Side-chain chemistry of a minibinder against PurS

A protein surface built largely from loops poses a mixed chemical problem. Its nonpolar side chains lie among amides, hydroxyls and exposed backbone, so a binder must cover the former without leaving the latter short of hydrogen bonds. The site considered here, on the bacterial phosphoribosylformylglycinamidine synthase subunit PurS, was of this kind. All structures and effects on binding described below were inferred by computation, and none was measured.

The target sequence was: MFLARVYVTLKPTVNDPQGLTIRGALHSLGFADVESVRAGKYLEVRLSAGDRPQAEEQLAEMCRKLLANPVIEDYRFELEEAAST

The starting design, a minibinder of 68 residues, was: SPNSPEGQARKRLAVAVLRSSHPADMRMLRELLREAEESGDVREAAKARRYIRENKANVREQIREARQ

Co-folded model of the target and the binder:
């Protein structure tokens, strides 16, 4: 059993309207030194795989096919073996 | 089999998921285009139009692959 922590963020060249809205709100709350905010997606994916290389290949496929939009997003993930009970 | 009720349901699910991801990304890209046009930023407007075009093409390809 593996747990994948998947981090999906906009490519640096893509402006982030939600991030701009959040930055504005933080300035209104008194955090005037905030230069930028970028929002992203965090996903936890639990999967059964034979070994780590197999799990990594499956996760990369999931990101390419569904979890990240290759036009506007970058992704990375971290895999760990999940404790079994 | 791809023609079984289970295979058809799997295809419909894949298409539905791809379509739900596409509207949110497309809404953001159209917002970026609108903002660039309002500010007269020709470079950002051109970039947003390119991303919109590329995003449509990518979604069409993903849907076609899911239907195979």
């Amino acid at each position: 059993m593996f747990l994948a922590r998947v981090y999906v963020t906009l490519k640096p060249t893509v402006n982030d309207p939600q991030g701009l809205t959040i930055r504005g709100a933080l300035h209104s709350l008194g955090f005037a030194d905030v230069e930028s905010v970028r929002a992203g997606k965090y996903l936890e994916v639990r999967l059964s795989a034979g070994d780590r290389p197999q799990a990594e290949e499956q996760l990369a496929e999931m990101c390419r096919k569904l979890l990240a939009n290759p036009v506007i997003e970058d992704y990375r993930f971290e895999l760990e073996e999940a404790a079994s009970t | 089999s791809p023609n079984s009720p289970e295979g058809q349901a799997r295809k419909r699910l894949a298409v539905a998921v791809l379509r739900s991801s596409h509207p949110a990304d497309m809404r953001m890209l159209r917002e970026l285009l609108r903002e660039a046009e309002e500010s007269g930023d020709v470079r950002e407007a051109a970039k947003a139009r390119r991303y919109i075009r590329e995003n449509k093409a990518n979604v069409r390809e993903q849907i076609r692959e899911a239907r195979q």

The binder met the site with two helices. From helix 1, V17 lay against target L66, M28 against L10 and P17, L29 against I72, E31 against P17, and L32 against N15 and P17. Binder D25 formed a hydrogen bond to target N69 and rested on I72, close to the like charge of E73. From helix 2, K47 hydrogen-bonded to the backbone of target T13, while Y51 bonded to T13 and covered V14 and I72. Binder E54 rested on target V71, N55 hydrogen-bonded to N69, and N58 lay over P70 and V71. This design served as the initial parent sequence, meaning the best design so far, from which each variant was made and against which it was judged.

The first variant combined E54N with N58D and was expected to reduce affinity greatly. Both original residues had leaned on target V71, and the variant could not be placed reliably on PurS. One change shortened a side chain and the other brought a charge beside the nonpolar P70 and V71 of the target, so either could have been responsible.

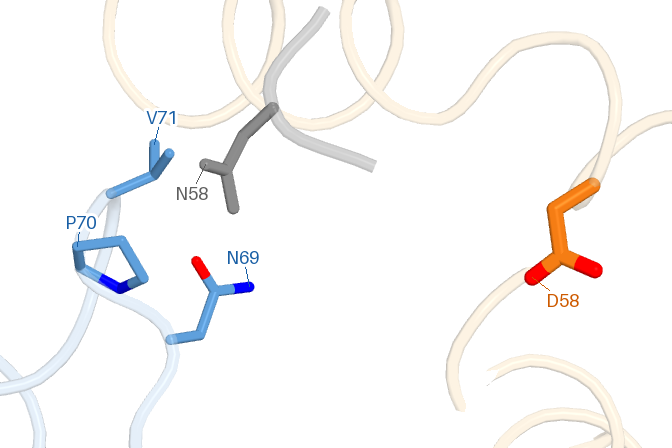
N58D is overlaid on the parent pose near target N69, P70 and V71, with the old side chain gray, the new one orange and target residues blue. Only one of the repeated predictions is pictured each time, with dashes for its possible hydrogen bonds; only those that persist from model to model count as bonds in the text.

V17L together with E54D was also expected to reduce affinity sharply. Binder V17 had touched target L66, and E54 had touched V71, but no dependable complex emerged for the variant. Although both changes preserved chemical class, leucine needs more room than valine and aspartate has less reach than glutamate. Their effects could not be separated.

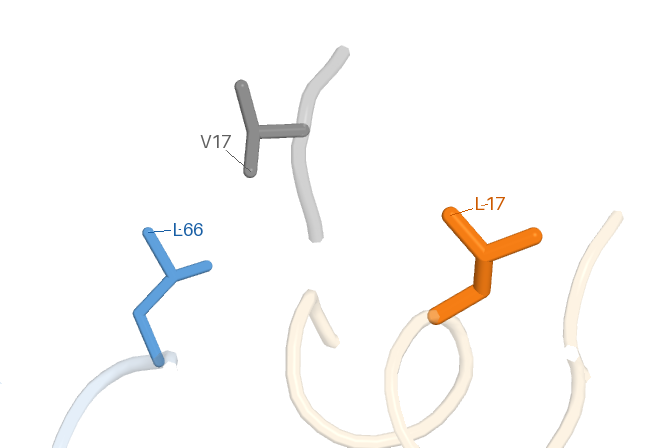
V17L is superimposed on the parent pose beside target L66.

For N55E alone, the expectation was a large reduction in affinity. The asparagine had hydrogen-bonded to target N69, whereas the glutamate variant had no well-defined binding mode. Glutamate is longer and cannot donate a hydrogen bond, and its charge may have been unwelcome near binder D25, which engaged the same target residue.

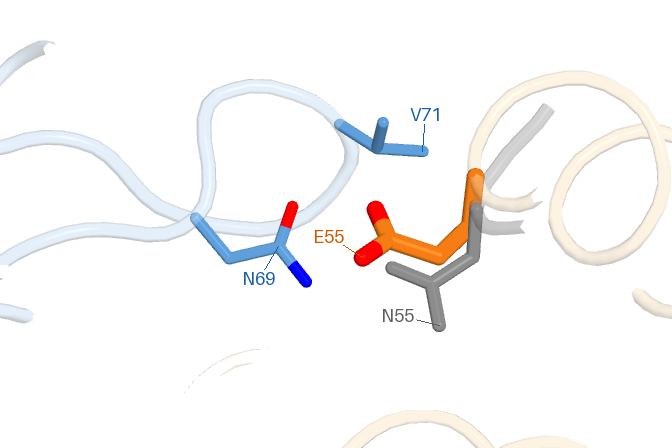
N55E is overlaid on the parent pose with target N69 and V71.

The helix 1 change E31F was expected to reduce affinity. Glutamate had rested against target P17, and with phenylalanine the arrangement of the complex became uncertain. Aromatic rings often stack well on proline, but this position may have been better served by a flexible chain with a water-compatible tip.

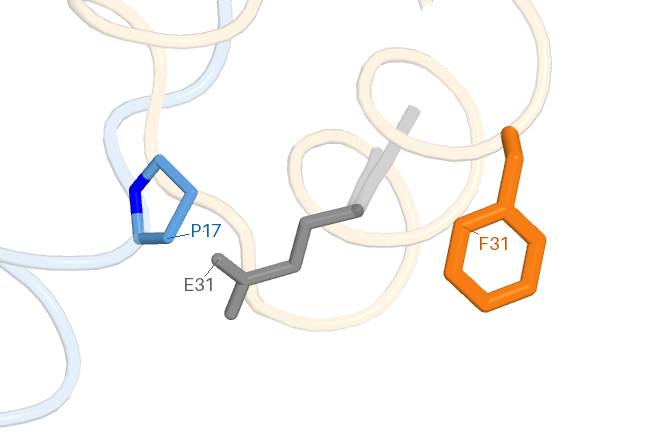
E31F is shown on the parent pose next to target P17.

Pairing L32A with N55S gave a steep fall in expected affinity. Binder L32 had covered target N15 and P17, and N55 had bonded to N69. The variant yielded no trustworthy pose. Shortening both side chains plausibly withdrew support from both helices, although the share of each change was unknown.

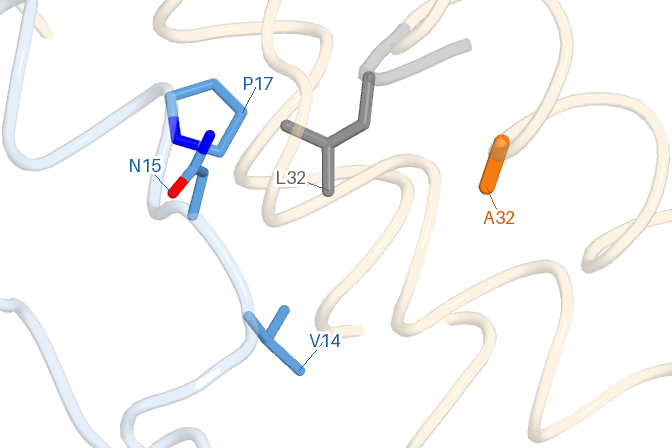
L32A is superimposed on the parent pose near target V14, N15 and P17.

E44Y, in helix 2, was expected to reduce affinity substantially. The glutamate had only grazed target N15, yet the tyrosine variant could not be positioned with confidence. So slight an original contact did not explain the size of the effect.

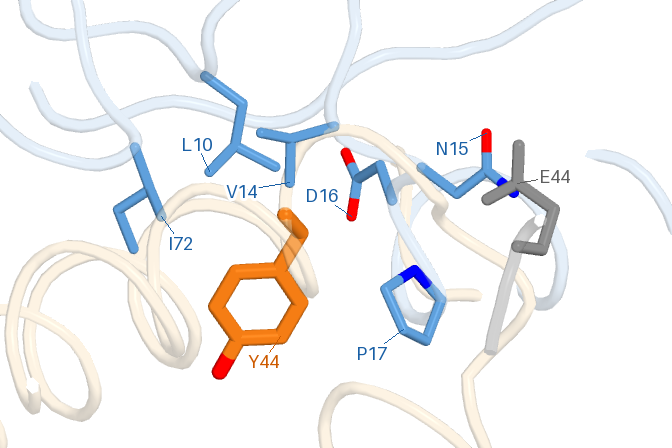
E44Y is overlaid on the parent pose among target L10, V14, N15, D16, P17 and I72.

Y51L was expected to enhance affinity, and this variant became the parent sequence. Tyrosine had hydrogen-bonded to target T13 and lain against V14 and I72, while leucine only brushed V14 and V71. The contacts alone therefore did not account for the gain. One possibility is that a smaller aliphatic side chain let helix 2 settle more comfortably against these nonpolar loop residues.

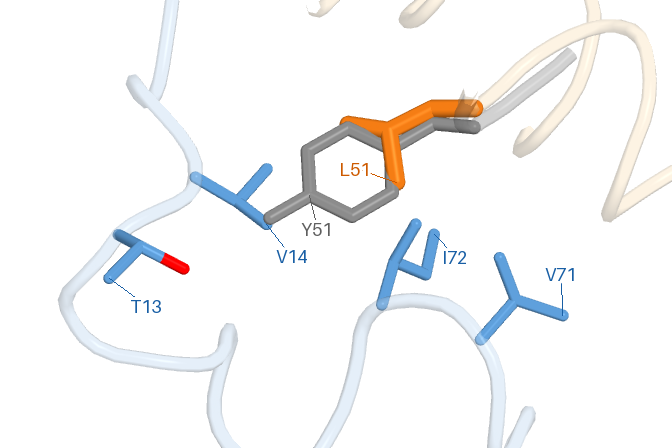
Y51L is shown with target T13, V14, V71 and I72.

With P23A, expected affinity rose, and the change was carried forward alongside Y51L. Neither proline nor alanine at this helix 1 position made a persistent contact with the target. Any benefit was presumably indirect. Alanine favors helical structure and has the backbone NH that proline lacks, so it may have steadied the segment presenting binder D25, M28 and L29.

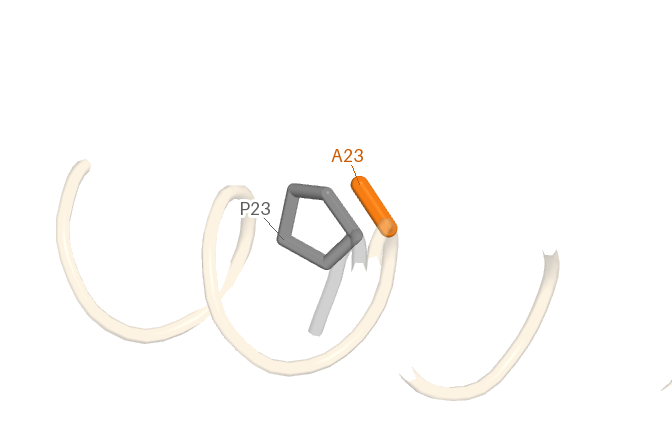
P23A is shown with no target residue near enough to be drawn.

E65R left expected affinity essentially unchanged and was not retained. The glutamate, toward the end of helix 2, had made glancing contact with target R64, and arginine found no lasting partner. Tolerance of a charge reversal suggested that the position contributed little in this parent sequence.

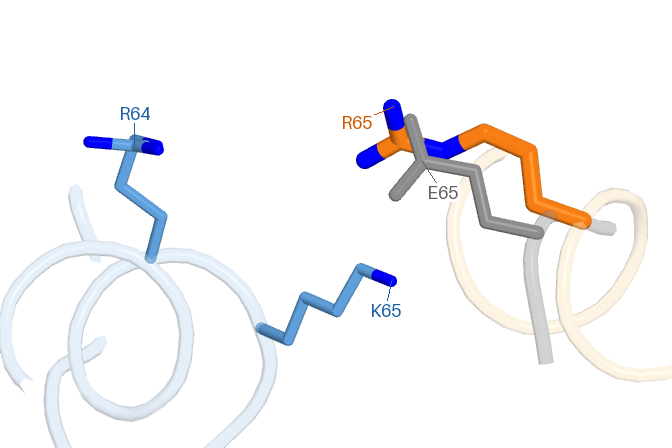
E65R is shown near target R64 and K65.

E65A was likewise expected to have little effect on affinity, so glutamate stayed. Alanine gave up the faint contact with target R64 and made no steady replacement, again consistent with a peripheral role at this stage.

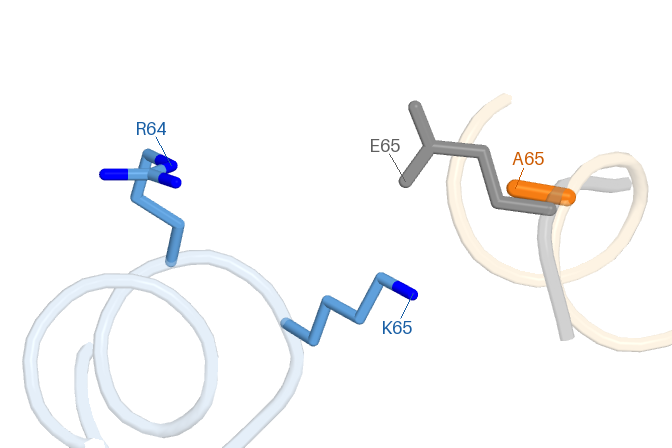
E65A is shown beside target R64 and K65.

A reduction in affinity was expected from M28R. Methionine had spanned target L10 and P17, whereas arginine kept contact with L10 only. The hydrocarbon portion of arginine can partly imitate methionine, but its charged end was probably a poor match for this nonpolar patch.

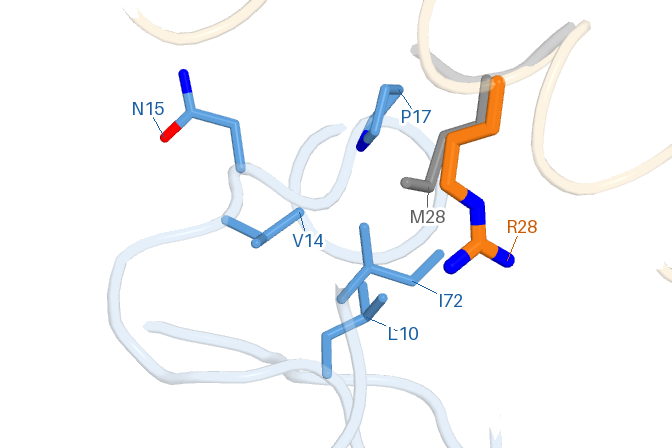
M28R is shown among target L10, V14, N15, P17 and I72.

The combination of N55T and Q62M was expected to enhance affinity, and both changes joined Y51L and P23A in the parent sequence. Threonine preserved the hydrogen bond to target N69. At binder position 62, glutamine's hydrogen bonds to the backbone of target R64 and K65 gave way to methionine packing against K65 and L66. A flexible nonpolar chain suits both leucine and the hydrocarbon stem of lysine, which offered a plausible explanation, but neither change was tested alone.

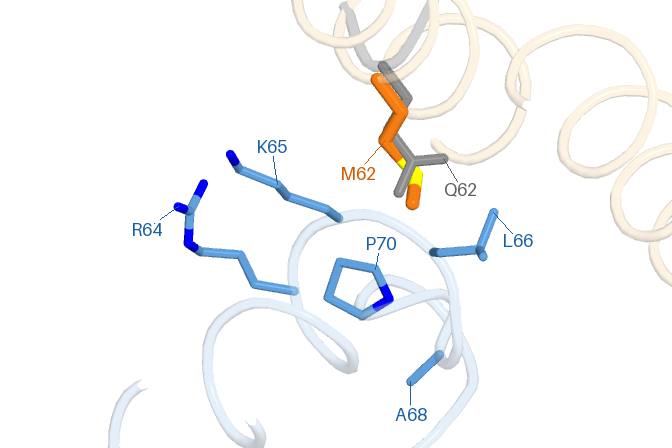
Q62M is shown with target R64, K65, L66, A68 and P70.

Made in this new parent sequence, L32R with E54M was expected to reduce affinity severely. Binder L32 had lain on target N15 and P17, and E54 on V71, but the variant had no convincing bound arrangement. It introduced a charge at one packing position and removed a charge at another, and either might have upset the fit.

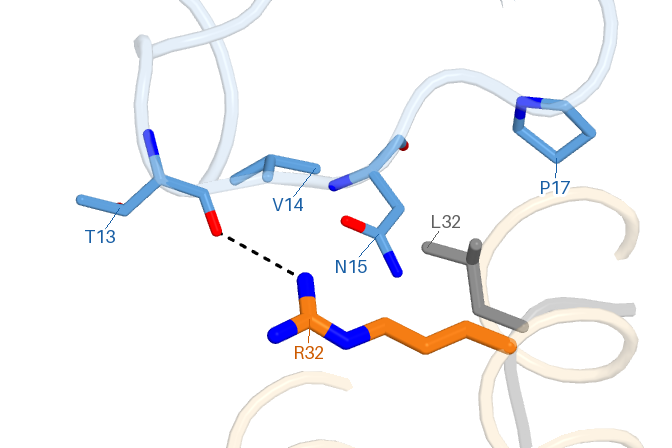
L32R is shown with target T13, V14, N15 and P17.

E44V brought a large drop in expected affinity. Valine lost the light contact with target N15. Farther along helix 2, a salt bridge that binder E65 made with target R64 in the current parent sequence also disappeared. This distant loss hinted at a shift in the helix or its placement. Since tyrosine had also fared badly, the glutamate's charge or its support of the binder's structure may have mattered more than its direct contact.

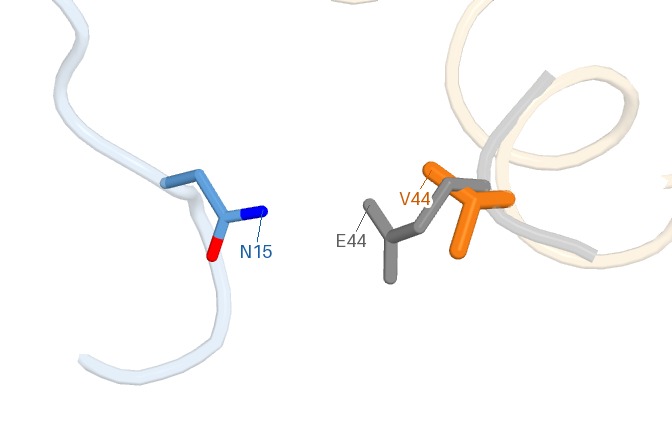
E44V is shown next to target N15.

On its own, E54V was expected to reduce affinity. Valine still lay against target V71, but binder T55 lost its hydrogen bond to N69, M62 its packing with L66, and E65 its salt bridge to R64. A short, branched side chain may have altered how helix 2 sat on the target, preserving the local contact at the expense of others.

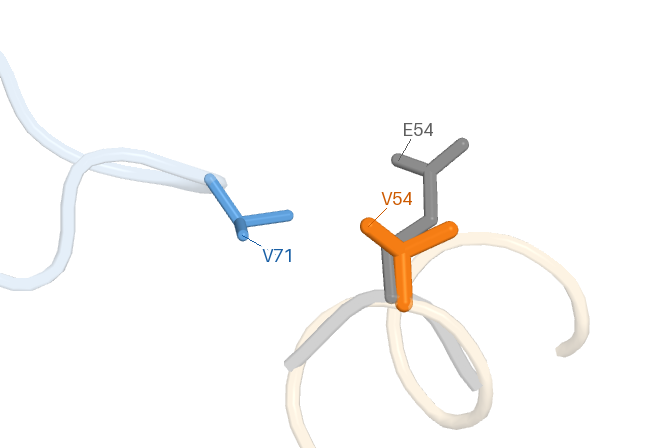
E54V is shown against target V71.

The variant carrying E44W and E54R was expected to reduce affinity markedly. Tryptophan made fuller contact with target N15 than glutamate had, and arginine maintained the packing on V71, so the contacts did not explain the result. Removing two acidic residues while adding a basic one might have disturbed the charge balance of helix 2, which was already rich in lysine and arginine.

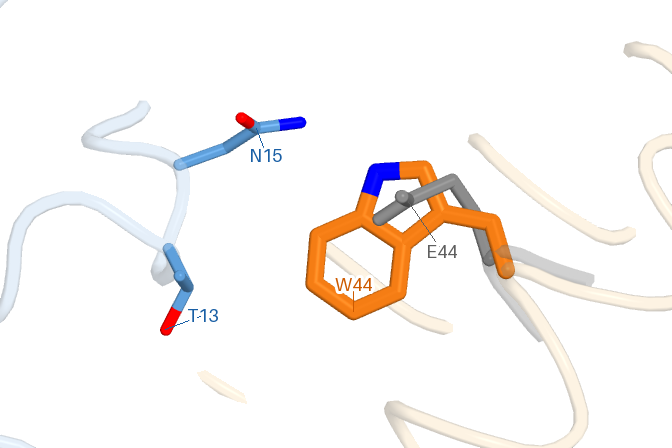
E44W is shown near target T13 and N15.

For M28Y, a large reduction in affinity was expected. Tyrosine retained the contacts with target L10 and P17 and added a hydrogen bond to the backbone of N15. Elsewhere, however, binder N58 parted from target V71 and the salt bridge between binder E65 and target R64 was lost. The rigid ring may have been accommodated only by displacing the binder, a cost that flexible methionine avoided.

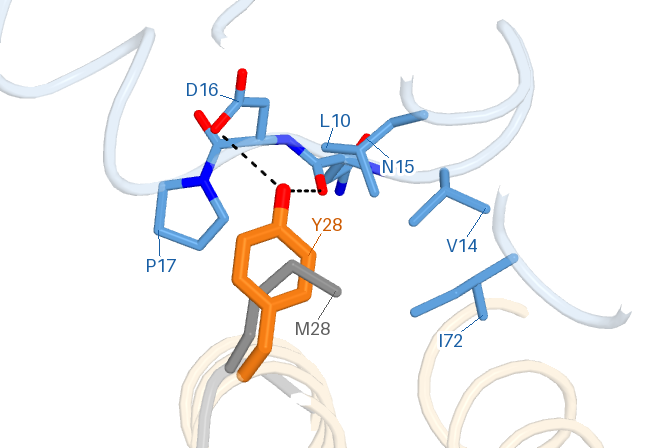
M28Y is shown among target L10, V14, N15, D16, P17 and I72.

E44S combined with L51V was expected to reduce affinity greatly. Serine no longer touched target N15. Binder L51 packed against target I72 in this parent sequence, whereas valine merely skimmed V71 and I72, and the hydrogen bond from binder T55 to target N69 was lost as well. Valine may have been too short, but other replacements of E44 had been damaging by themselves, so the loss could not be assigned to either change.

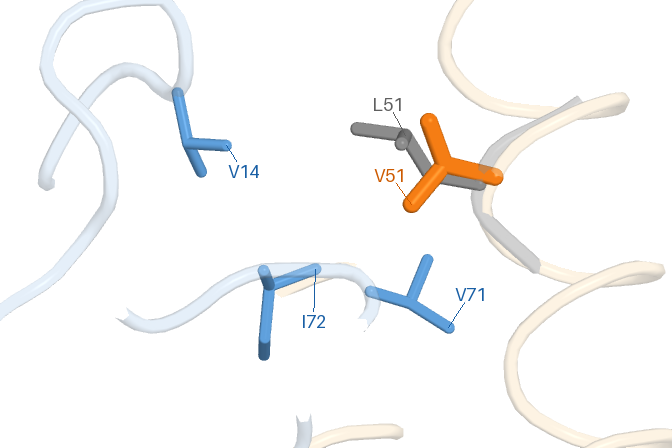
L51V is shown with target V14, V71 and I72.

The best design overall carried P23A, Y51L, N55T and Q62M. Its interface was modelled with confidence, and together these changes were expected to enhance affinity greatly over the starting design.

Its sequence was: SPNSPEGQARKRLAVAVLRSSHAADMRMLRELLREAEESGDVREAAKARRLIRETKANVREMIREARQ

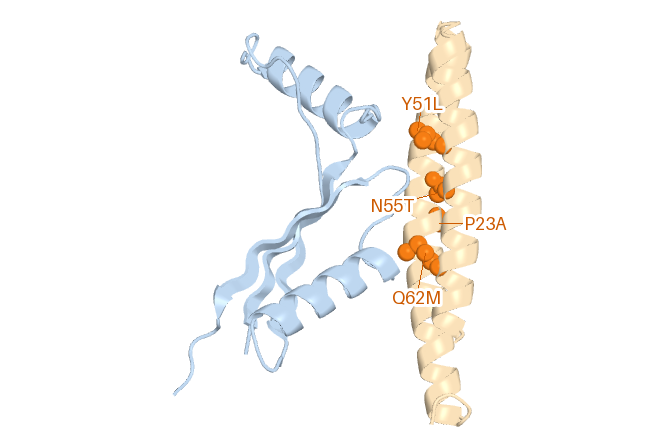
The whole final complex is shown with the target in pale blue, the binder in pale orange and the side chains that differ from the start as orange spheres.

Taken together, the predictions favored a binder that covered the nonpolar parts of this site with mostly aliphatic side chains of moderate size. On helix 1, V17 and L18 met target L66, L29 met I72, and M28, E31 and L32 gathered around P17. On helix 2, leucine was preferred to tyrosine at position 51 beside target I72, while E54 and N58 covered V71 and M62 lay on K65 and L66. Polar anchors completed the interface, with binder D25 and T55 bonding to target N69 and K47 to the backbone of T13. The evidence for T55 and M62 applied to the pair, and binder L18, D25, L29 and K47 were never varied.

At the margins, the predictions favored alanine over proline at binder position 23 and strongly favored keeping E44. Binder E65 paired with target R64 in the final model, although it had been replaceable earlier. The choices to avoid were arginine or tyrosine at binder position 28, phenylalanine at 31, valine at 54 and glutamate at 55. Replacements of V17, L32 and N58 fared poorly too, but were seen only in combinations. Throughout, an added local contact was an unreliable guide to predicted affinity, which appeared to depend on both helices remaining well seated across the site.